Target, a GTP-binding protein from Candidatus Lokiarchaeota archaeon: MEVETAVKTKKVSFIGTSGVGKTTLIKMLTNNVIPTEHQPTIALDFQNINFKDLQISMWELGGQEQFQFMWDDFIKGSSLICVVSDSTEKNVLETKKIISKYNNKRNQMIAIANKQDNKNKTLSPKEIQKSLGIETIGMVAIEKSNRRILLNLLEEKMRSL

Starting nanobody, numbered sequentially along the chain: QVQLVESGGGLVQAGGTLKLSCAASGSISGIQRMAWYRQAPGKQRELVASIHSFGITNYADSVKGRFTISKDNAENTLYLRMNSLKPEDTAVYYCKAEEAIGDDFYEYWGQGTQVTVSS

The two are predicted to dock like this:
């Protein structure tokens, strides 16, 4: 076993139902770094980035119901699980069910309240955090200013071990 | 730990076929995904194809329809069958495995096998 043949990487898994913006969020996170990999997928997508001294493998898990059976296996090894919501009341209720199923003491979990620019149809991040019971950060995935905020949060969570 | 050893590379004329193998050994029960990457001279390493533990495959657009990834679970060997090879496929091909062990995540790389496609 040579050091150059095995690399310990921090894994972040993004879960949530279809249409909440998981793919857009991950693309926002990678647009200022040279991607090491690009994978279009129906059920699963992967992106690797380097941020400061961290090597981060980001796993996007397909949100359609037919793919959710794989989530238990795919979240193994995650330093952080990001549950993404589109911030609508209906989706927040669906997201609460996801959290109750996948939140465990071994993995850190946060919620990302996406699409906060749609104020007519969305709950605030504070309202969502109260409903979900986990740390929640508001995002507009198409706005680049959110990239640094989210990267710094990911770094903080991955270093807390 | 996981060790990966690639084989099956070589020199082939355009339009030809090659089959790459990657033998995985060691503590392999936590492997979630295996993949083939390639790196041409002066270029960045790029994903060619991947296969997940549930059998779901993914391919780079440049190889769709020509390459097939598969895994023999009894032999713990990953394959890449490459048909209709083009000079643009010339590269070192690397095997990668991704494994979850407890709360940690590891990536393992093989040493690579050269594929050269002559026109």
């Amino acid at each position: 076993m040579e050091v150059e043949t095995a690399v310990k990487t921090k894994k972040v898994s993004f879960i949530g139902t279809s249409g909440v913006g998981k793919t857009t969020l991950i693309k926002m996170l990678t647009n200022n770094v040279i991607p090491t990999e690009h994978q279009p997928t129906i059920a699963l997508d992967f992106q690797n980035i380097n941020f400061k001294d961290l090597q981060i493998s980001m796993w996007e898990l397909g949100g359609q119901e037919q793919f959710q059976f794989m989530w238990d296996d795919f979240i193994k090894g995650s330093s952080l699980i990001c549950v993404v919501s589109d911030s609508t009341e209906k989706n927040v209720l669906e997201t609460k069910k996801i959290i109750s199923k996948y939140n465990n003491k071994r993995n850190q979990m946060i919620a990302i309240a996406n699409k906060q620019d749609n104020k007519n149809k969305t709950l605030s991040p504070k309202e969502i955090q109260k409903s979900l019971g986990i740390e929640t950060i508001g995002m507009v995935a198409i706005e680049k200013s959110n990239r640094r905020i989210l990267l710094n949060l990911l770094e903080e969570k991955m270093r807390s071990l | 730990q996981v060790q990966l050893v690639e084989s099956g590379g070589g020199l082939v004329q355009a339009g030809g076929t090659l089959k790459l193998s990657c033998a995985a050994s060691g503590s392999i029960s936590g492997i979630q995904r295996m993949a083939w990457y390639r790196q041409a001279p002066g270029k960045q390493r790029e994903l060619v194809a991947s296969i997940h533990s549930f059998g779901i495959t993914n391919y780079a657009d440049s190889v769709k329809g020509r390459f097939t990834i598969s895994k023999d679970n009894a032999e713990n060997t990953l394959y890449l069958r490459m048909n209709s090879l083009k000079p643009e496929d010339t590269a070192v091909y690397y095997c990668k495995a991704e494994e979850a062990i407890g709360d940690d995540f590891y990536e393992y790389w093989g040493q690579g096998t050269q594929v050269t496609v002559s026109s």

All structures and binding effects described here were predicted by computation, and none was measured.

## Variant 1: Q32D

Q32D, in CDR1, was strongly disfavored by the calculation relative to the starting design, which remained the incumbent, or best design so far. The binder's glutamine had hydrogen-bonded to target K11 and to the backbone of target D73 and K76, while packing on target W59. The aspartate variant could not be placed reliably on the target. Aspartate is shorter and cannot donate a hydrogen bond, and its charge would sit near target D73, so reach and polarity may both have suffered.

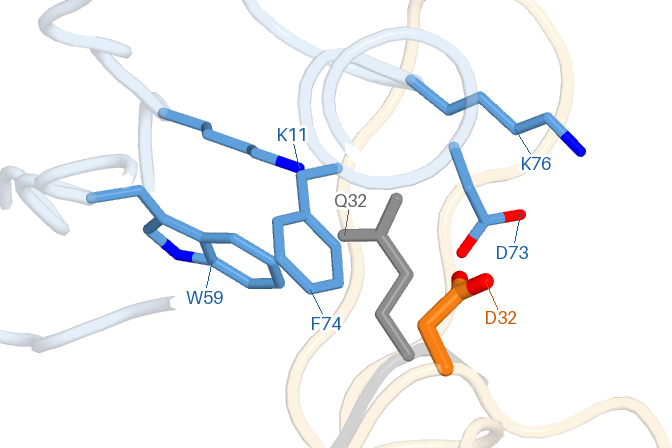
Q32D beside target K11, W59, D73, F74 and K76, with the old side chain in gray, the new one in orange and target residues in blue. Dashes in these pictures mark polar contacts in a single prediction; the text goes by what most predictions agree on, which may be fewer bonds.

## Variant 2: F105I

With F105I, in CDR3, predicted affinity was far lower than the incumbent's. The phenylalanine had packed against target T9, K11 and W59, and its main chain had hydrogen-bonded to that of T9. No dependable binding arrangement emerged with isoleucine. Both residues are hydrophobic, which suggests that the site needed the size and flat shape of the ring.

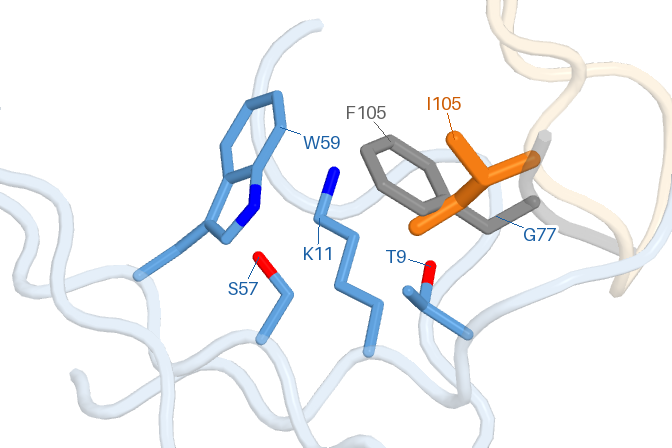
F105I with target T9, K11, S57, W59 and G77.

## Variant 3: Y106S

Y106S, at the next CDR3 position, made a poorer predicted binder than the incumbent. The tyrosine had rested against target K8, whereas the serine variant's position on the target was uncertain. A lysine's hydrocarbon stem offers a surface on which a ring can lie, and serine was probably too small to cover it.

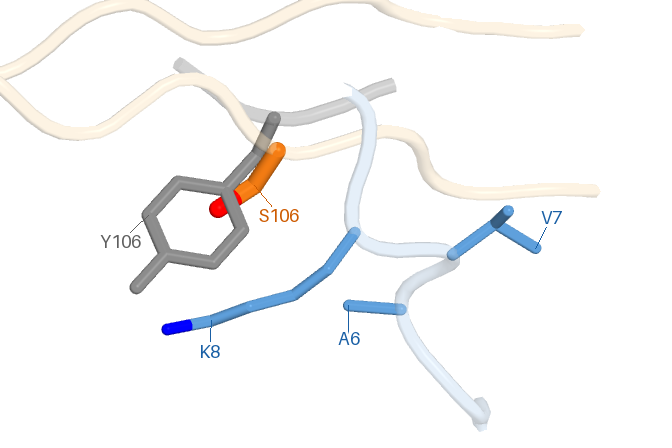
Y106S with target A6, V7 and K8.

## Variant 4: F105L/Y108F

The CDR3 pair F105L/Y108F was computed to be highly unfavorable against the incumbent. It replaced the ring that lay against target T9, K11 and W59, and took the hydroxyl from a tyrosine that packed on target A6. The model gave no trustworthy complex. Neither change was tested alone, although the earlier isoleucine result made the loss of binder F105 the likelier cause.

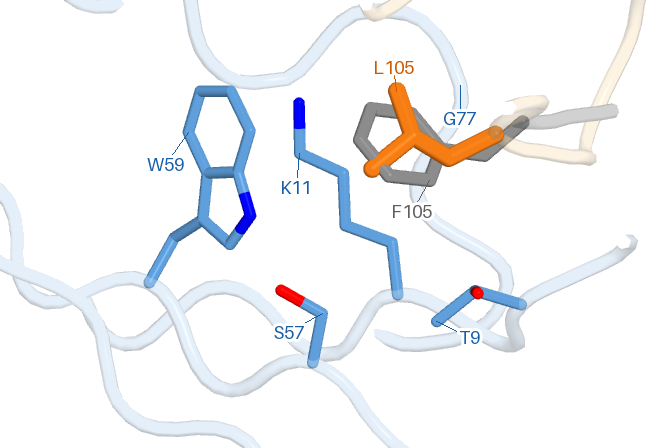
F105L with target T9, K11, S57, W59 and G77.

## Variant 5: D104T/F105G

D104T/F105G, also in CDR3, was expected to reduce affinity sharply, and the incumbent stood. Binder D104 had packed against target K8 and formed a salt bridge with it, which neutral threonine cannot do. Glycine removed the neighboring aromatic side chain entirely and would loosen a stretch of backbone that had paired with target T9. The variant's binding mode was unresolved, and the two effects could not be separated.

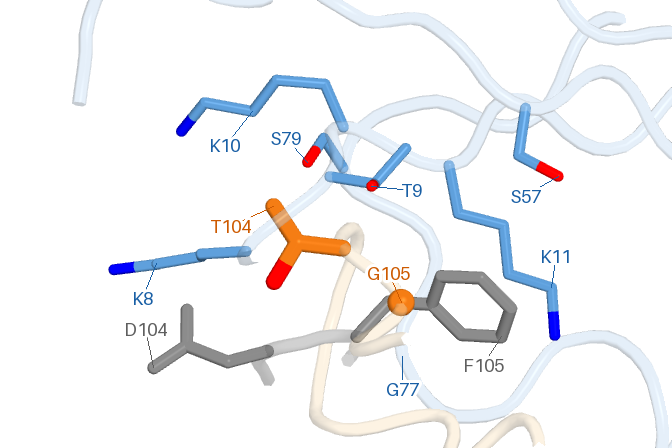
D104T/F105G laid onto the earlier design's pose, with target K8, T9, K10, K11, S57, G77 and S79.

## Variant 6: Y106V

Predicted affinity fell below the incumbent's with Y106V. The tyrosine's contact with target K8 was again at stake, and again the complex could not be modelled with confidence. Since nonpolar valine and polar serine both lost ground, the missing feature was plausibly a broad side chain able to lie along the lysine.

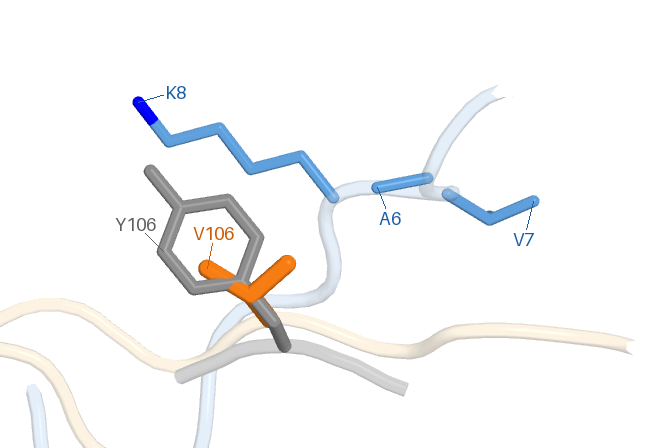
Y106V with target A6, V7 and K8.

## Variant 7: A100S

A100S, in CDR3, left predicted affinity essentially unchanged and was not carried forward. Serine kept the alanine's packing on target K76 and added a hydrogen bond to that residue's backbone, but binder Q32 lost its own bond to the same backbone. The new bond may therefore have merely replaced an old one. Additional packing, of binder H52 on target W59 and binder E107 on target T9, brought no evident benefit.

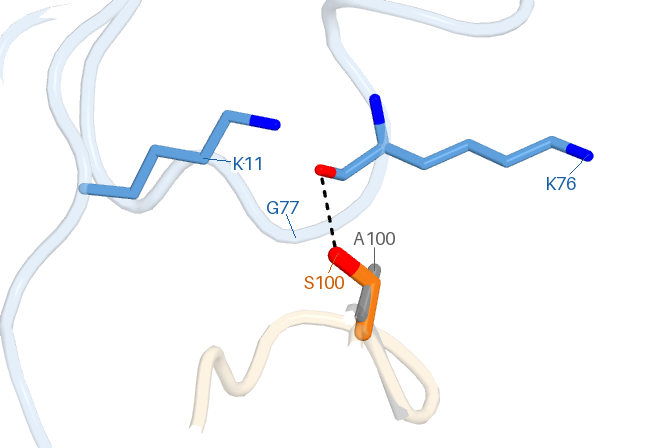
A100S with target K11, K76 and G77.

## Variant 8: Q32V/D104Q

The calculation heavily disfavored Q32V/D104Q, which altered CDR1 and CDR3 together, and the incumbent was retained. Valine has no polar group to reproduce the glutamine's hydrogen bonds to target K11, D73 and K76. At binder position 104, glutamine removed the charge needed for the salt bridge with target K8. No reliable complex was available to apportion the loss, but both replacements of binder Q32 had now accompanied a large predicted decline.

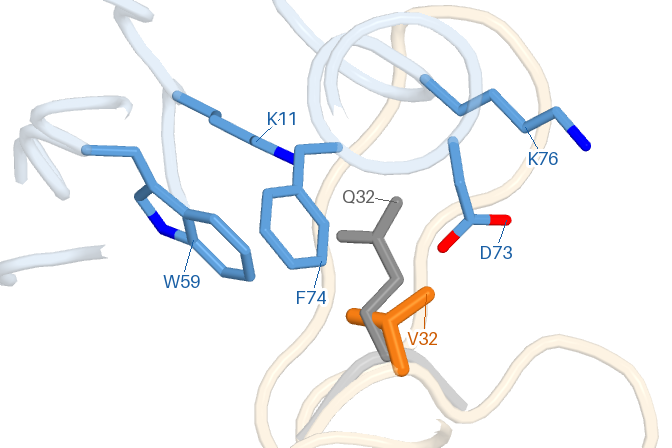
Q32V laid onto the earlier design's pose, with target K11, W59, D73, F74 and K76.

## Variant 9: I56W/N58V

I56W/N58V, in CDR2, was a poorer predicted binder than the incumbent. The isoleucine had packed on target M70, while the asparagine had only grazed target Q39, P40 and L44. Where the variant would sit remained unclear. Tryptophan may have been too bulky beside the methionine, or valine may have been unsuited to the edge of the interface.

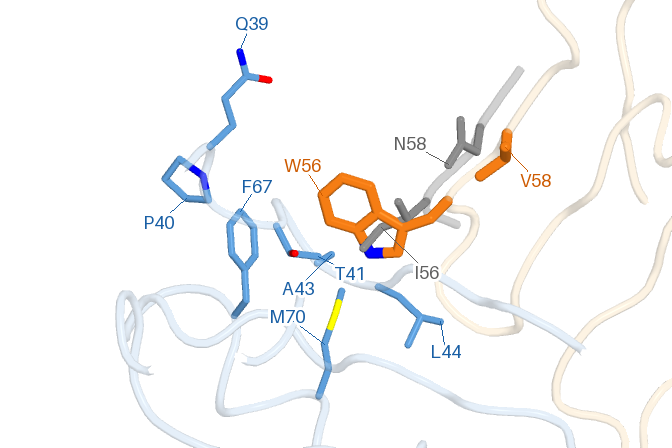
I56W/N58V with target Q39, P40, T41, A43, L44, F67 and M70.

## Variant 10: E98H

E98H, in CDR3, was favored by the calculation and became the new incumbent. The glutamate had packed on target W59 but lay close to target E37, another negative charge. Histidine kept the W59 contact and also packed on target F46, although binder Q32 no longer rested on W59.

The gain could have come from relieving charge repulsion, from fitting a largely neutral side chain against these aromatic rings, or from both. Holding a carboxylate against a nonpolar surface is generally costly because it gives up favorable contact with water.

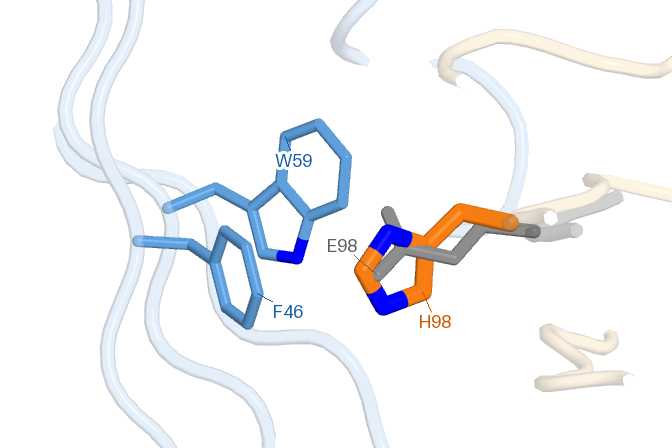
E98H with target F46 and W59.

## Variant 11: F54Y/G102P

Relative to the E98H incumbent, F54Y/G102P was computed to be unfavorable. In CDR2, tyrosine preserved the phenylalanine's packing on helical target residues F69, M70, D73 and F74, and added a hydrogen bond to D73. In CDR3, the glycine had made a main-chain hydrogen bond with target G77, whereas proline held no consistent target contact. Binder I56 also lost its packing on target M70.

Proline lacks a backbone NH and restricts loop geometry, so it may have outweighed any benefit from the hydroxyl. Neither change was isolated, however.

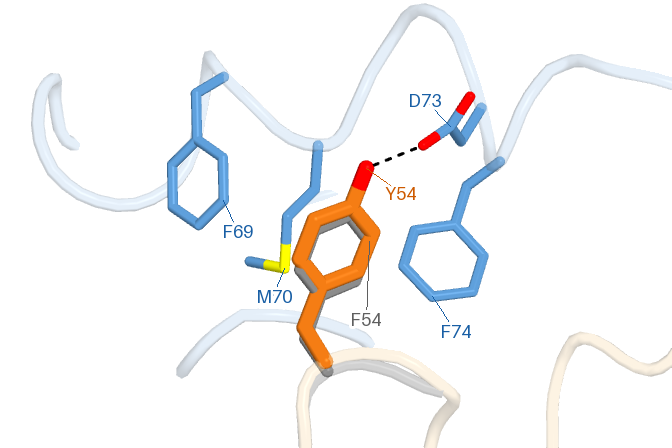
F54Y with target F69, M70, D73 and F74.

## Variant 12: Y106F

Y106F was computed to be about neutral, so the incumbent was kept. Phenylalanine packed on target K8 as tyrosine had, although packing was lost between binder I56 and target M70, and between binder F105 and target T9. Set beside the serine and valine results, this suggested that the ring mattered here and the hydroxyl was dispensable.

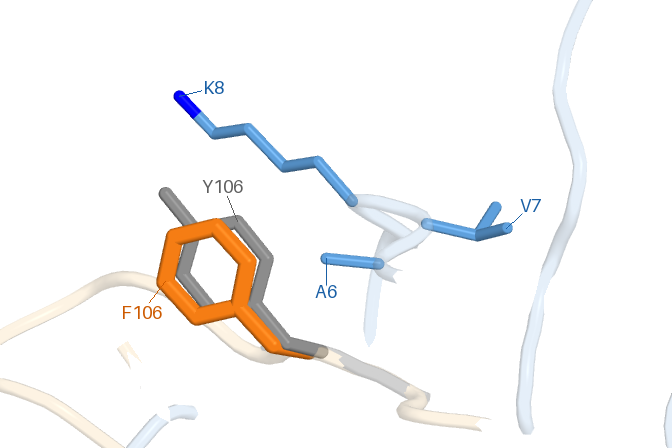
Y106F with target A6, V7 and K8.

## Variant 13: G102I/F105L

For G102I/F105L, predicted affinity was much lower than the incumbent's. The glycine's backbone had bonded to target G77, and the phenylalanine had packed on target T9, K11, S57 and W59. The calculation found no convincing placement for the variant. A branched side chain could have distorted the loop at binder position 102, but every variant lacking F105 had scored far below its incumbent, so the missing ring may have been enough.

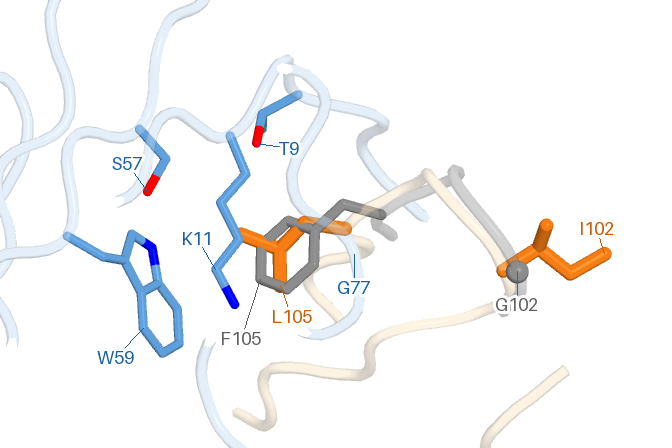
G102I/F105L with target T9, K11, S57, W59 and G77.

## Variant 14: H52Y/N58K

H52Y/N58K, in CDR2, was expected to enhance affinity and replaced the incumbent, keeping E98H. The histidine had packed on target L44 and F74; tyrosine retained these contacts and reached target W59 as well. The asparagine had scarcely brushed L44, but the longer lysine hydrogen-bonded to its backbone. Nearby, binder S53 gained packing on target F74, and binder I56 on target L44.

A larger ring plausibly filled the hydrophobic patch better, while lysine supplied a donor with enough reach for the backbone. The predicted improvement belonged to the pair.

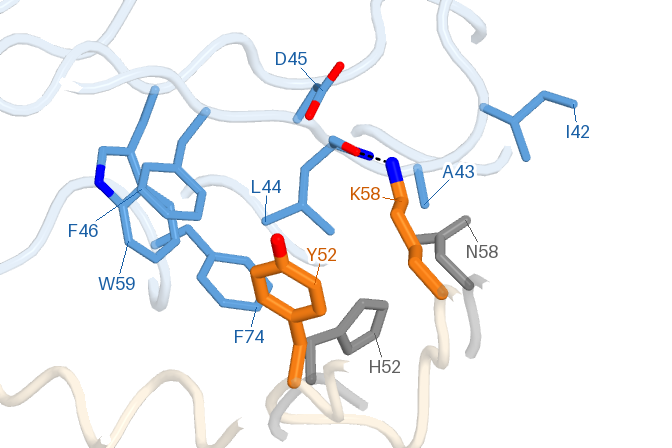
H52Y/N58K with target I42, A43, L44, D45, F46, W59 and F74.

## Variant 15: S53N/H98M/D104N/Y106W

S53N/H98M/D104N/Y106W was a better predicted binder than the incumbent and took its place. In CDR2, asparagine kept the serine's hydrogen bond to target D73 and its packing on target F74. In CDR3, methionine packed on target F46 and W59 as histidine had, consistent with a site suited to uncharged side chains. Binder N104 still packed on target K8, with a hydrogen bond replacing the salt bridge. Tryptophan extended the tyrosine's contact from target K8 to A6 and V7.

The broader ring was an appealing explanation, but no single change could be credited. The result did indicate that the salt bridge was not essential in this setting.

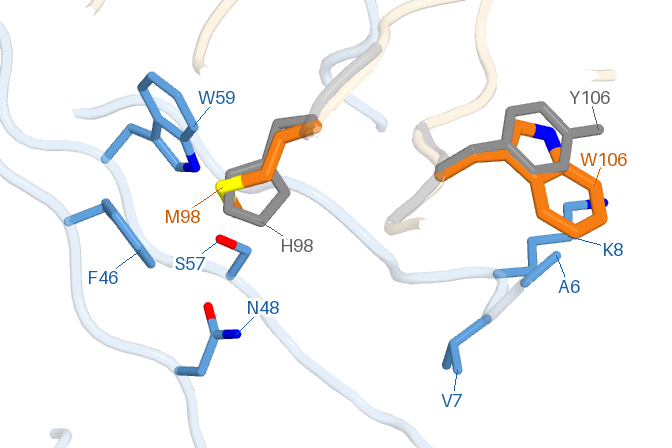
H98M and Y106W with target A6, V7, K8, F46, N48, S57 and W59.

## The resulting design

Variant 15 was the best design overall, with a confidently modelled interface and a predicted affinity far higher than the starting nanobody's. It carried H52Y/S53N/N58K/E98M/D104N/Y106W.

Final sequence: QVQLVESGGGLVQAGGTLKLSCAASGSISGIQRMAWYRQAPGKQRELVASIYNFGITKYADSVKGRFTISKDNAENTLYLRMNSLKPEDTAVYYCKAMEAIGDNFWEYWGQGTQVTVSS

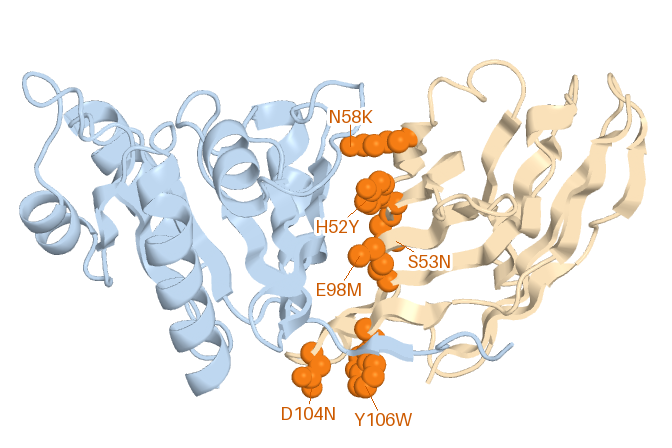
The whole final complex, with the target in pale blue, the binder in pale orange and side chains that differ from the start as orange spheres.

## What the target wanted

The predictions favored a CDR3 running alongside target residues 5 to 9, with the main chains of binder F105, E107 and W109 bonded to target T9, V7 and T5, respectively. Phenylalanine was preferred at binder position 105, against target K11 and W59. Position 106 called for an aromatic ring over target K8, while a neutral hydrogen-bonding residue sufficed at 104.

The hydrophobic surface formed by target L44, F46, W59, F69, M70 and F74 was best matched by binder Y52, F54, I56 and an uncharged residue at 98. Around it, the favored design placed polar side chains with suitable reach: binder Q32 toward target K11 and the backbone of D73 and K76, binder N53 toward target D73, and binder K58 toward the backbone of target L44. Support for Y52, N53, K58, M98, N104 and W106 came only from combined changes.

The calculations argued against shortening binder Q32, removing the ring at 105 or 106, and keeping a negative charge at 98. More tentatively, because the evidence came from paired changes, they also discouraged replacing binder G102 or introducing tryptophan at 56 together with valine at 58.